User: A loop aspartate on this NAD(P)-dependent oxidoreductase from Corynebacterium frankenforstense touches both chains of my antibody Fv.

Target: MKFAVIGANGKAGSRIAAEATSRGHDVTAVTTIADALAGTDARLIVVGCAGSLFIDEAHSTMLAETPDFPEAFLPVARGQIRQLETLRGREDVRWTFISPAADFRADGERTGSYVQAGEEFTTDAEGVSAISYADYAVGLVDEAEAEGDAAHVNERITLVVQCAPSSCTRRGPACRTGPSRRSCSRRGRPPGAAARNRG

Starting Fv: VH: QVQLVQSGSELKKPGASVKVSCKASGYTFTHYNIHWVRQAPGQGLEWMGWIRFDESILTYADDFKGRFVFSLDTSVSTAYLQISSLKAEDTAVYYCARSSIVFFTFFYWGQGTLVTVSS VL: DIVMTQSPLSLPVTPGEPASISCKSSQSLYMSSFGANALAWYLQKPGQSPQLLIYWASLRQSGVPDRFSGSGSGTDFTLKISRVEAEDVGVYYCKQDRYSAAFGQGTKLEIK

The two are predicted to dock like this:
């Protein structure tokens, strides 16, 4: 399996490389390879930002366009928004743009659990939008390994924690997609949202 | 201009109920969330919790679980705080405030509603 | 839950003198994905609703005079007023915006 990751040189990049290696995949950390992959079957995975996520179902307003978005982060967010817009015009490369949650936590635990959603800003049941670098890396490698209809080719997705930390400290499976009677709620998530739990 | 206009003062007896309204105007109601803040006489600000614009998420601070209920009527861009089984210690000014769906910075506040509970 | 602790709680000042208010949070407010701290300052003047002064620790809200400045990072934050004026009287609150909302106890600024 061949895939390339743009943005892997950041703080999250070493965790992504370690996770892919632990699964027996060859991983190349790259900064820019879009044209090199055009016309091939290789996956292009882009580490996105939360600023490009839409806050409304009409997809008319992005998080970076809201009044409380930090001014210091606007230049980076706008650059990544342009990158996403460029990729949306490409049909000749198998890209996936993965936006982290708004609170992207460098020091957070690897739990192996996350919620995958689409174009919209997504939170847990208590309104928390967070994910650790380690769990983001788990979700990224899971996406890179996905095949057929499970792969989000030419799509933007987001990854968030499956449950708020206080909810996830309960005994039992309340923070998982449970078998029949109990799960973390998925109501209000965009179509294509999925909970993934890898230990 | 963004405005949050709250209903007027209330004088109630212990055991009664009250419903405070907060009518929003000047912005797209479904792009923002409403928070409630209590201020007892002579005391500081106390965050009570918040409600998402579509009611899909309601969060109450621990001290406000039970008798305090948040709701919305999106057809008139109005948020509500209902307090049941009123107690004397519920005497306070209640504020509504607006935040974005991501961060809890309160750029806009209602003028406050005084609820007085006395026998 | 996150605890926000302000000091001092009472701040008598002479007009024209500087003032400084400390705010400490029980957890870091730094958000690495944004390169900024989710901390706001509010002023409640006598008889009024609170109004936003500073957000993201150091950004002044529109209409706030430049004698107000915010600084700090992580768990420690400061609001400074370079020259206190009579209109600055009121109660100052810090509030964390990262995990939900939580206010400090308030600092009552008075002219002495």
């Amino acid at each position: 399996m061949k895939f390339a990751v743009i943005g892997a040189n950041g703080k999250a990049g070493s965790r992504i490389a370690a996770e892919a290696t632990s699964r027996g995949h060859d991983v190349t950390a790259v900064t820019t390879i879009a044209d090199a992959l055009a016309g091939t079957d290789a996956r292009l995975i882009v580490v996105g930002c939360a600023g490009s996520l839409f806050i409304d179902e009409a997809h008319s307003t992005m998080l970076a366009e809201t009044p409380d978005f930090p001014e210091a982060f606007l230049p980076v967010a706008r650059g990544q928004i342009r990158q996403l817009e460029t990729l949306r015009g490409r049909e000749d490369v198998r890209w996936t743009f993965i936006s982290p949650a708004a609170d992207f936590r460098a020091d957070g635990e690897r739990t192996g659990s996350y919620v995958q959603a689409g174009e919209e800003f997504t939170t847990d049941a208590e309104g928390v939008s967070a994910i650790s670098y380690a769990d983001y890396a788990v979700g990224l490698v899971d996406e890179a390994e996905a095949e057929g209809d499970a792969a989000h080719v030419n799509e933007r997705i987001t990854l968030v924690v499956q449950c708020a930390p206080s909810s996830c400290t309960r005994r039992g499976p309340a923070c998982r997609t449970g078998p029949s009677r109990r799960s973390c709620s998925r109501r209000g998530r965009p179509p294509g949202a999925a909970a993934r739990n890898r230990g | 201009q963004v405005q949050l206009v709250q209903s007027g003062s209330e004088l109630k007896k212990p055991g009664a109920s009250v419903k405070v309204s907060c009518k929003a105007s000047g912005y797209t109601f479904t792009h923002y969330n409403i928070h409630w803040v209590r201020q007892a006489p002579g005391q500081g600000l106390e965050w009570m919790g918040w409600i998402r614009f579509d009611e899909s998420i309601l969060t109450y601070a621990d001290d406000f679980k039970g008798r305090f209920v948040f709701s919305l009527d999106t057809s008139v861009s109005t948020a509500y705080l209902q307090i049941s089984s009123l107690k004397a210690e519920d005497t306070a000014v209640y504020y509504c405030a607006r935040s974005s769906i991501v961060f809890f910075t309160f750029f806009y506040w209602g003028q406050g509603t005084l609820v007085t509970v006395s026998s | 839950d996150i605890v926000m602790t302000q000091s001092p709680l009472s701040l008598p000042v002479t007009p024209g003198e500087p003032a400084s208010i400390s705010c400490k949070s029980s957890q870091s407010l730094y958000m690495s994905s944004f390169g900024a701290n989710a901390l706001a300052w509010y002023l409640q003047k006598p008889g009024q609703s609170p109004q936003l002064l500073i957000y993201w620790a150091s950004l002044r809200q529109s209409g706030v005079p430049d004698r107000f400045s915010g600084s700090g990072s992580g768990t420690d934050f400061t609001l400074k007023i370079s020259r206190v004026e009579a209109e600055d009287v009121g109660v100052y609150y810090c509030k964390q915006d990262r995990y939900s909302a939580a206010f400090g106890q308030g600092t009552k600024l008075e002219i002495k």

Advisor: That is target Asp68, which hydrogen-bonds to heavy Ser100 and, through its backbone, light Trp56. All structures and binding outcomes here are computed, not measured. Numbering is sequential along each chain; binder residues are marked heavy or light, and the rest are the target's.

User: Would you expect light Ser32Asp, Phe34Tyr and Tyr99Pro to loosen the hold?

Advisor: No, the predicted hold is about unchanged, so the start remains the incumbent. In a shifted pose, light Asp32 trades hydrogen bonds to Tyr133 and the Phe104 backbone for one to Ala106's backbone. Light Tyr34 adds one to Ala102's backbone, and light Pro99 meets Val128. These exchanges may cancel.

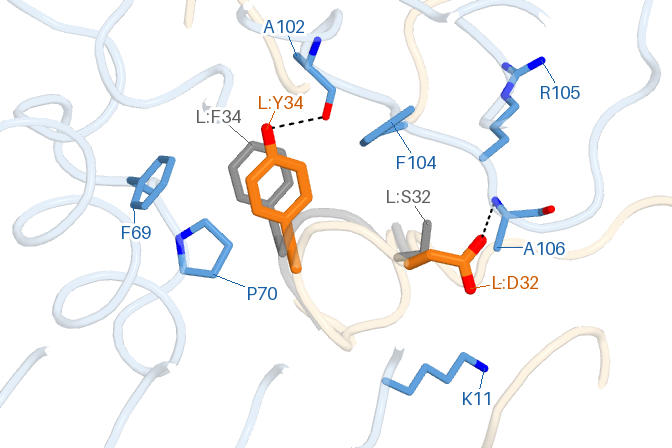
Light Phe34Tyr and Ser32Asp near Phe69, Ala102 and Ala106, with old side chains gray, new ones orange and target residues blue. In every panel, a dashed line is a polar contact in that particular model; a bond that most other predictions lack is treated as absent in the text.

User: What's your best estimate for heavy Ile57Thr and Ser100Lys with light Phe34Tyr?

Advisor: Binding weakens greatly, by this estimate. No reliable pose emerges, so new contacts are unknown. Heavy Ile57 lies against Glu126 and Gly127 in the incumbent, and lysine, despite its complementary charge, may be too long to replace serine beside Asp68.

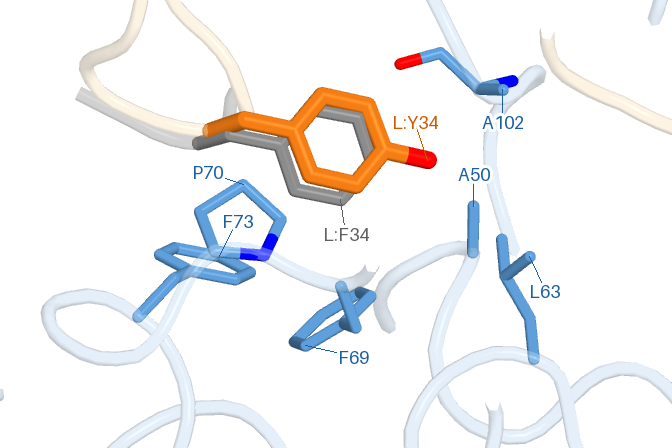
Light Phe34Tyr near Phe69, Pro70 and Phe73.

User: Would heavy Asn33Asp and Val102Gly with light Phe34Tyr count as affinity-maturing?

Advisor: Yes, predicted affinity matures, making this variant the incumbent. Heavy Gly102, in CDR-H3, gives up most of valine's contact with Leu63 and Phe121, while neighbouring heavy Phe103 gains Leu63, perhaps given room to settle. Light Tyr34 keeps Phe69, Pro70 and Ala102 but loses Phe73; heavy Asp33 makes no lasting contact. No mutation earns sole credit.

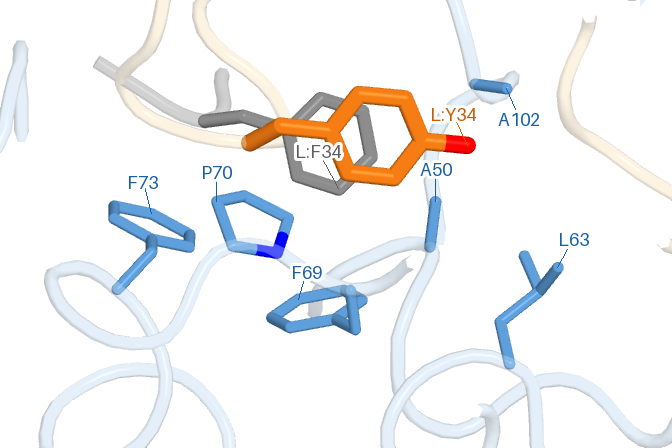
Light Phe34Tyr near Leu63, Phe69 and Ala102.

User: What's the verdict on heavy Ser100Arg and Phe103Leu with light Leu59Asn?

Advisor: Very unfavourable, with much weaker predicted binding. No dependable pose results. The variant removes heavy Phe103's ring from Leu63, Thr66, Asp68 and Phe69, and light Leu59's nonpolar contact with Pro70. Again, a long cation may not fit beside Asp68.

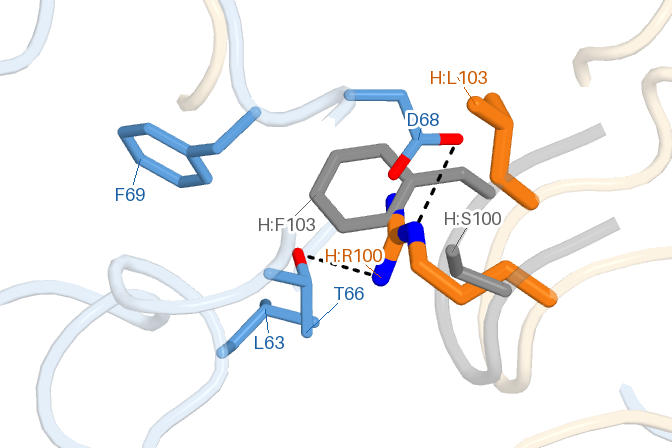
Heavy Phe103Leu and Ser100Arg near Leu63, Asp68 and Phe69.

User: Would heavy Glu55Asp, Ile101Gln and Gly102Pro loosen the hold?

Advisor: Yes, it loosens in the model. Polar heavy Gln101 loses Ile55 and only grazes Phe121, both nonpolar partners of the isoleucine. Heavy Pro102 gains packing, but the pose moves and light Ser33 loses its bond to Ala101's backbone. Heavy Asp55 stays off the interface.

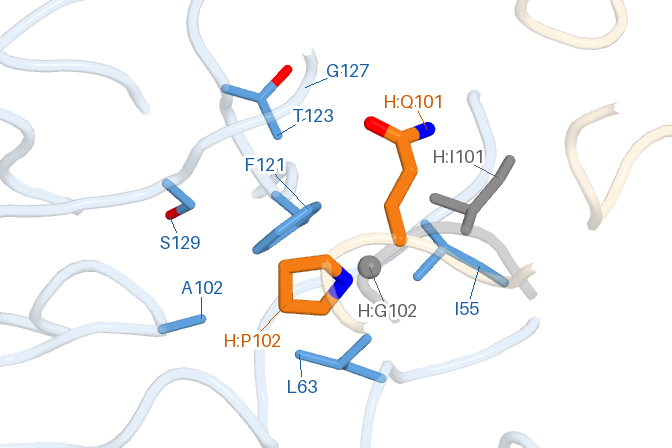
Heavy Ile101Gln and Gly102Pro near Ile55, Leu63 and Phe121.

User: Do heavy Asp54Glu and Phe104Leu with light Ser32Gln strengthen, weaken or preserve binding?

Advisor: They weaken it, by this estimate. Light Gln32, in CDR-L1, rests on Ala106 without serine's bonds to Phe104 and Tyr133, possibly being too long for them. The pose shifts, and both heavy positions have little contact before or after.

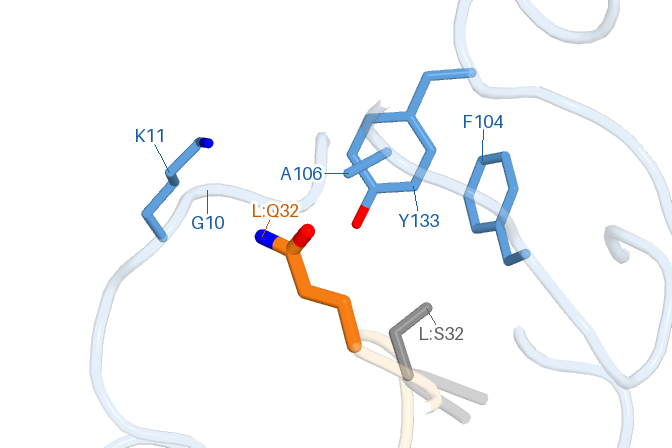
Light Ser32Gln near Phe104, Ala106 and Tyr133.

User: Are heavy Asp54His and Ile101Trp with light Tyr30Asp affinity-maturing?

Advisor: No, predicted affinity stays about flat, and the incumbent stands. Heavy Trp101 retains Ile55 and Phe121, suggesting room for a larger nonpolar group; the other two contribute little contact. Light Ser32 and Ser33 lose backbone partners as the pose moves, perhaps offset by new packing on Pro67, Pro70 and Phe73.

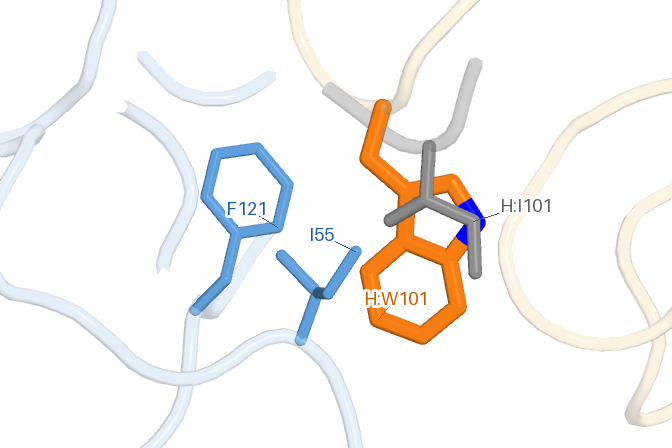
Heavy Ile101Trp near Ile55 and Phe121.

User: And the verdict on heavy His31Tyr with light Ser32Asp and Ala101Phe?

Advisor: Favourable: predicted binding improves, and this becomes the incumbent. Heavy Tyr31 contacts Asp56 where histidine met Ile55. Light Asp32 loses the Phe104 bond but, unlike in the first variant, packs and hydrogen-bonds with Tyr133, whose hydroxyl suits a carboxylate. Light Phe101 has no stable contact.

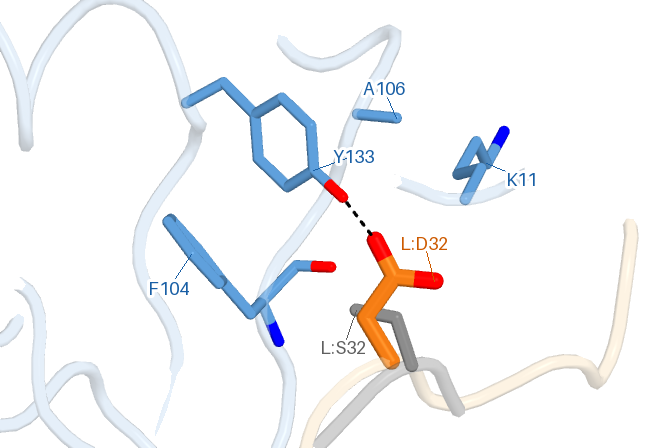
Light Ser32Asp near Lys11, Phe104 and Tyr133.

User: Would you expect heavy Leu58Arg and Phe104His with light Gly35Asp to loosen the hold?

Advisor: No, they are predicted to tighten it, giving a new incumbent. Their own contacts explain little: neither heavy residue engages steadily, and light Asp35 only brushes Lys11 and Ser14, though its charge may suit the lysine. The shifted pose may matter more, bringing heavy Phe29 onto Ile55 and Pro67 and adding a bond from heavy Ser100's backbone to Asp68.

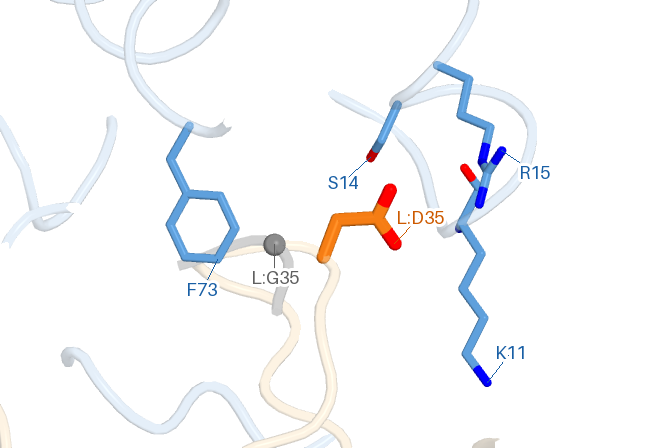
Light Gly35Asp near Lys11, Ser14 and Arg15.

User: What's your estimate for heavy Tyr31His and Gly102Pro with light Asp32Ser?

Advisor: Weaker binding, by this estimate. Heavy His31 keeps Ile55 and Asp56, and heavy Pro102 adds packing on Leu63, Ala102 and Phe121. But light Ser32 lacks the Tyr133 bond, and heavy Phe29 leaves Ile55, Thr66 and Pro67.

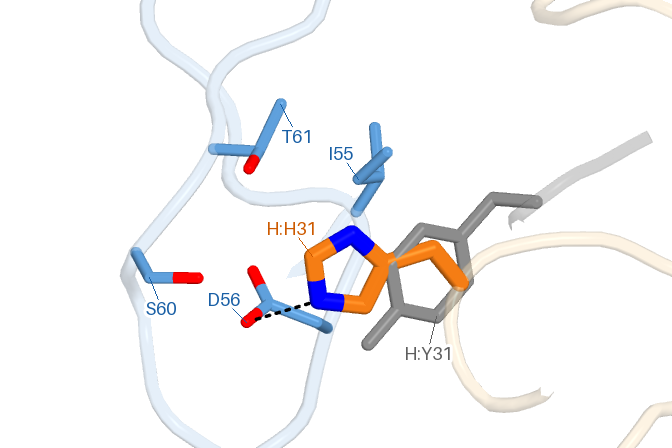
Heavy Tyr31His near Ile55 and Asp56.

User: Would heavy Tyr31His, Asp54Gly and Ile101Pro mature affinity?

Advisor: No, predicted affinity erodes. Local contacts don't explain it: heavy His31 keeps its partners, heavy Pro101 adds Ile55 to Phe121, and heavy Gly54 stays clear. The moved pose again displaces heavy Phe29, a plausible cost.

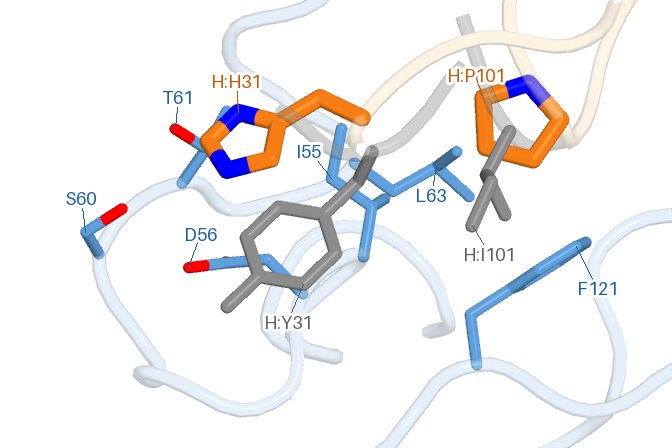
Heavy Tyr31His and Ile101Pro near Ile55, Asp56 and Phe121, with the old binder laid onto the new pose.

User: What's the verdict on light Met31His, Ser33Trp and Tyr34Phe?

Advisor: Unfavourable, with weaker predicted binding. Light Trp33 reaches Ala50, Leu63, Phe69 and Gln80 but forfeits serine's bonds to the Ala101 and Ala102 backbone. Light His31 keeps Asp103 and bonds to Ala102; light Phe34 keeps Phe69 and Phe73. The added bulk may drive the shift that dislodges heavy Phe29.

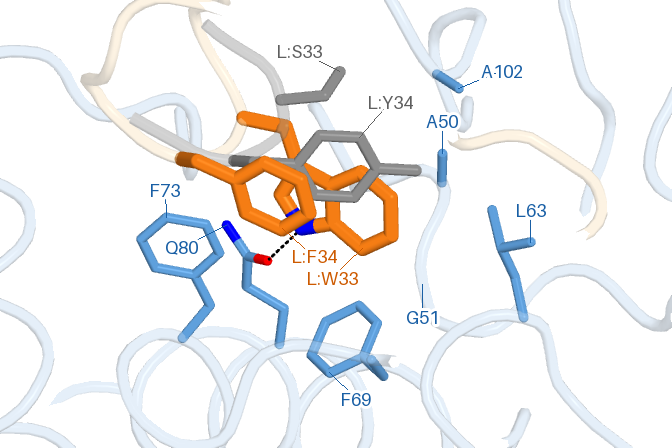
Light Ser33Trp and Tyr34Phe near Ala50, Phe69 and Gln80.

User: Would heavy Phe29Ile and Asp54Gly with light Asp32Phe loosen the hold?

Advisor: Yes, the modelled hold loosens. Heavy Ile29 loses the ring's contacts with Ile55, Thr61, Thr66 and Pro67. Light Phe32 lies against Lys11, Ala106 and Tyr133, but its ring cannot replace the hydrogen bond. Heavy Gly54 remains uninvolved.

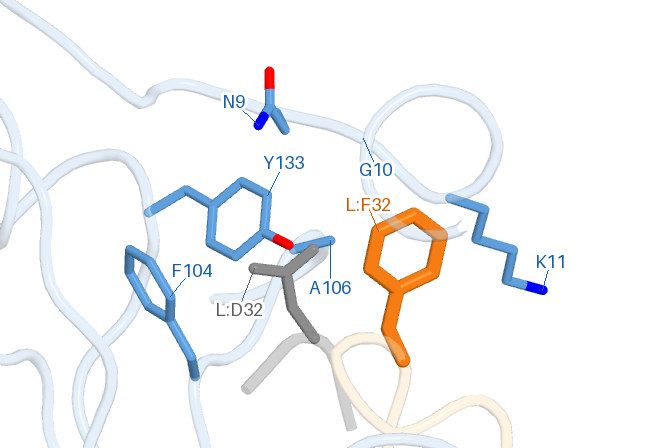
Light Asp32Phe near Lys11, Ala106 and Tyr133.

User: Your best estimate for heavy Gly102Phe with light Tyr34Phe and Asp35Tyr?

Advisor: Binding is predicted to weaken sharply. Heavy Phe102 packs against Leu63, Phe69 and Phe121, light Phe34 adds Ala102, and light Tyr35 meets Ser14 and Val76. Yet heavy Ser100 loses a bond to Asp68, and heavy Phe29 loses Thr66 and Pro67. The added rings may push the binder out of position.

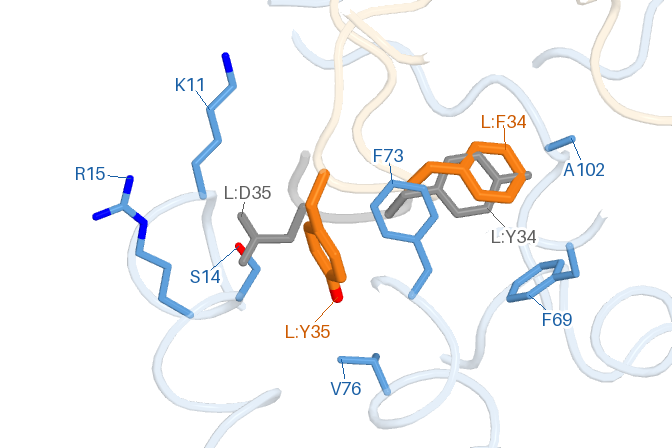
Light Tyr34Phe and Asp35Tyr near Ser14, Phe73 and Val76.

User: Are heavy Thr105Ala with light Ser33Gly and Tyr55Phe affinity-maturing?

Advisor: No, predicted affinity falls steeply. Light Gly33, lacking a hydroxyl, loses the bonds to Ala101 and Ala102. Heavy Ala105 gives up only a faint Asp68 contact, and light Phe55 keeps Pro70. Heavy Phe29 is displaced too, so the missing hydroxyl may be only part of the cost.

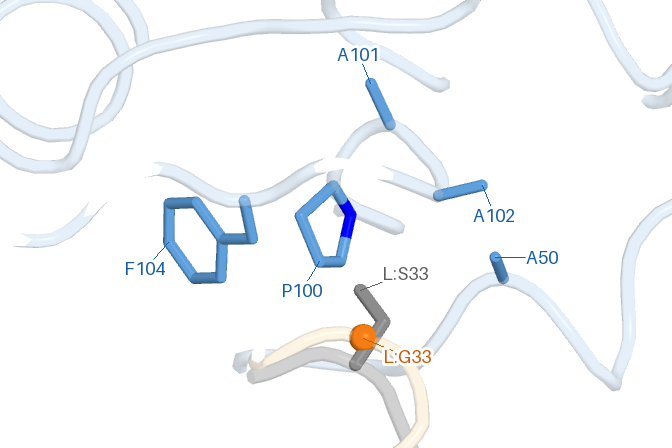
Light Ser33Gly near Ala101, Ala102 and Phe104.

User: Which design is best overall, and what does this target want?

Advisor: The incumbent, predicted to bind far better than the start, carries heavy His31Tyr, Asn33Asp, Leu58Arg, Val102Gly and Phe104His, plus light Ser32Asp, Phe34Tyr, Gly35Asp and Ala101Phe.

Final Fv: VH: QVQLVQSGSELKKPGASVKVSCKASGYTFTYYDIHWVRQAPGQGLEWMGWIRFDESIRTYADDFKGRFVFSLDTSVSTAYLQISSLKAEDTAVYYCARSSIGFHTFFYWGQGTLVTVSS VL: DIVMTQSPLSLPVTPGEPASISCKSSQSLYMDSYDANALAWYLQKPGQSPQLLIYWASLRQSGVPDRFSGSGSGTDFTLKISRVEAEDVGVYYCKQDRYSFAFGQGTKLEIK

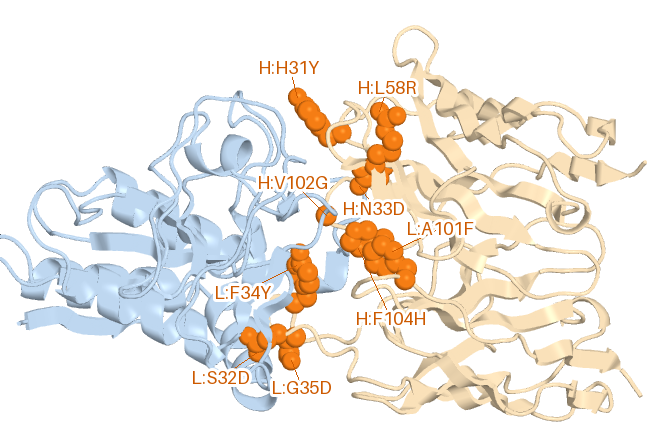
The whole final complex, target pale blue and binder pale orange, with side chains that differ from the start as orange spheres.

Mutations come in groups, so individual roles are inferred. The predictions favor a small hydrogen-bonding serine at heavy 100 for Asp68, aromatic rings at heavy 29 and 103 against Pro67, Leu63 and Phe69, a nonpolar heavy 101 on Phe121, and glycine at heavy 102. On the light chain, they favor aspartate at 32 bonded to Tyr133, serine at 33 for the Ala101 and Ala102 backbone, and an aromatic at 34 against Phe69 and Phe73, with light Arg98's salt bridge to Asp103 present from start to finish.

They disfavor long cations at heavy 100, proline or phenylalanine at heavy 102, tryptophan or glycine at light 33, and extra packing that comes with heavy Phe29 leaving its patch.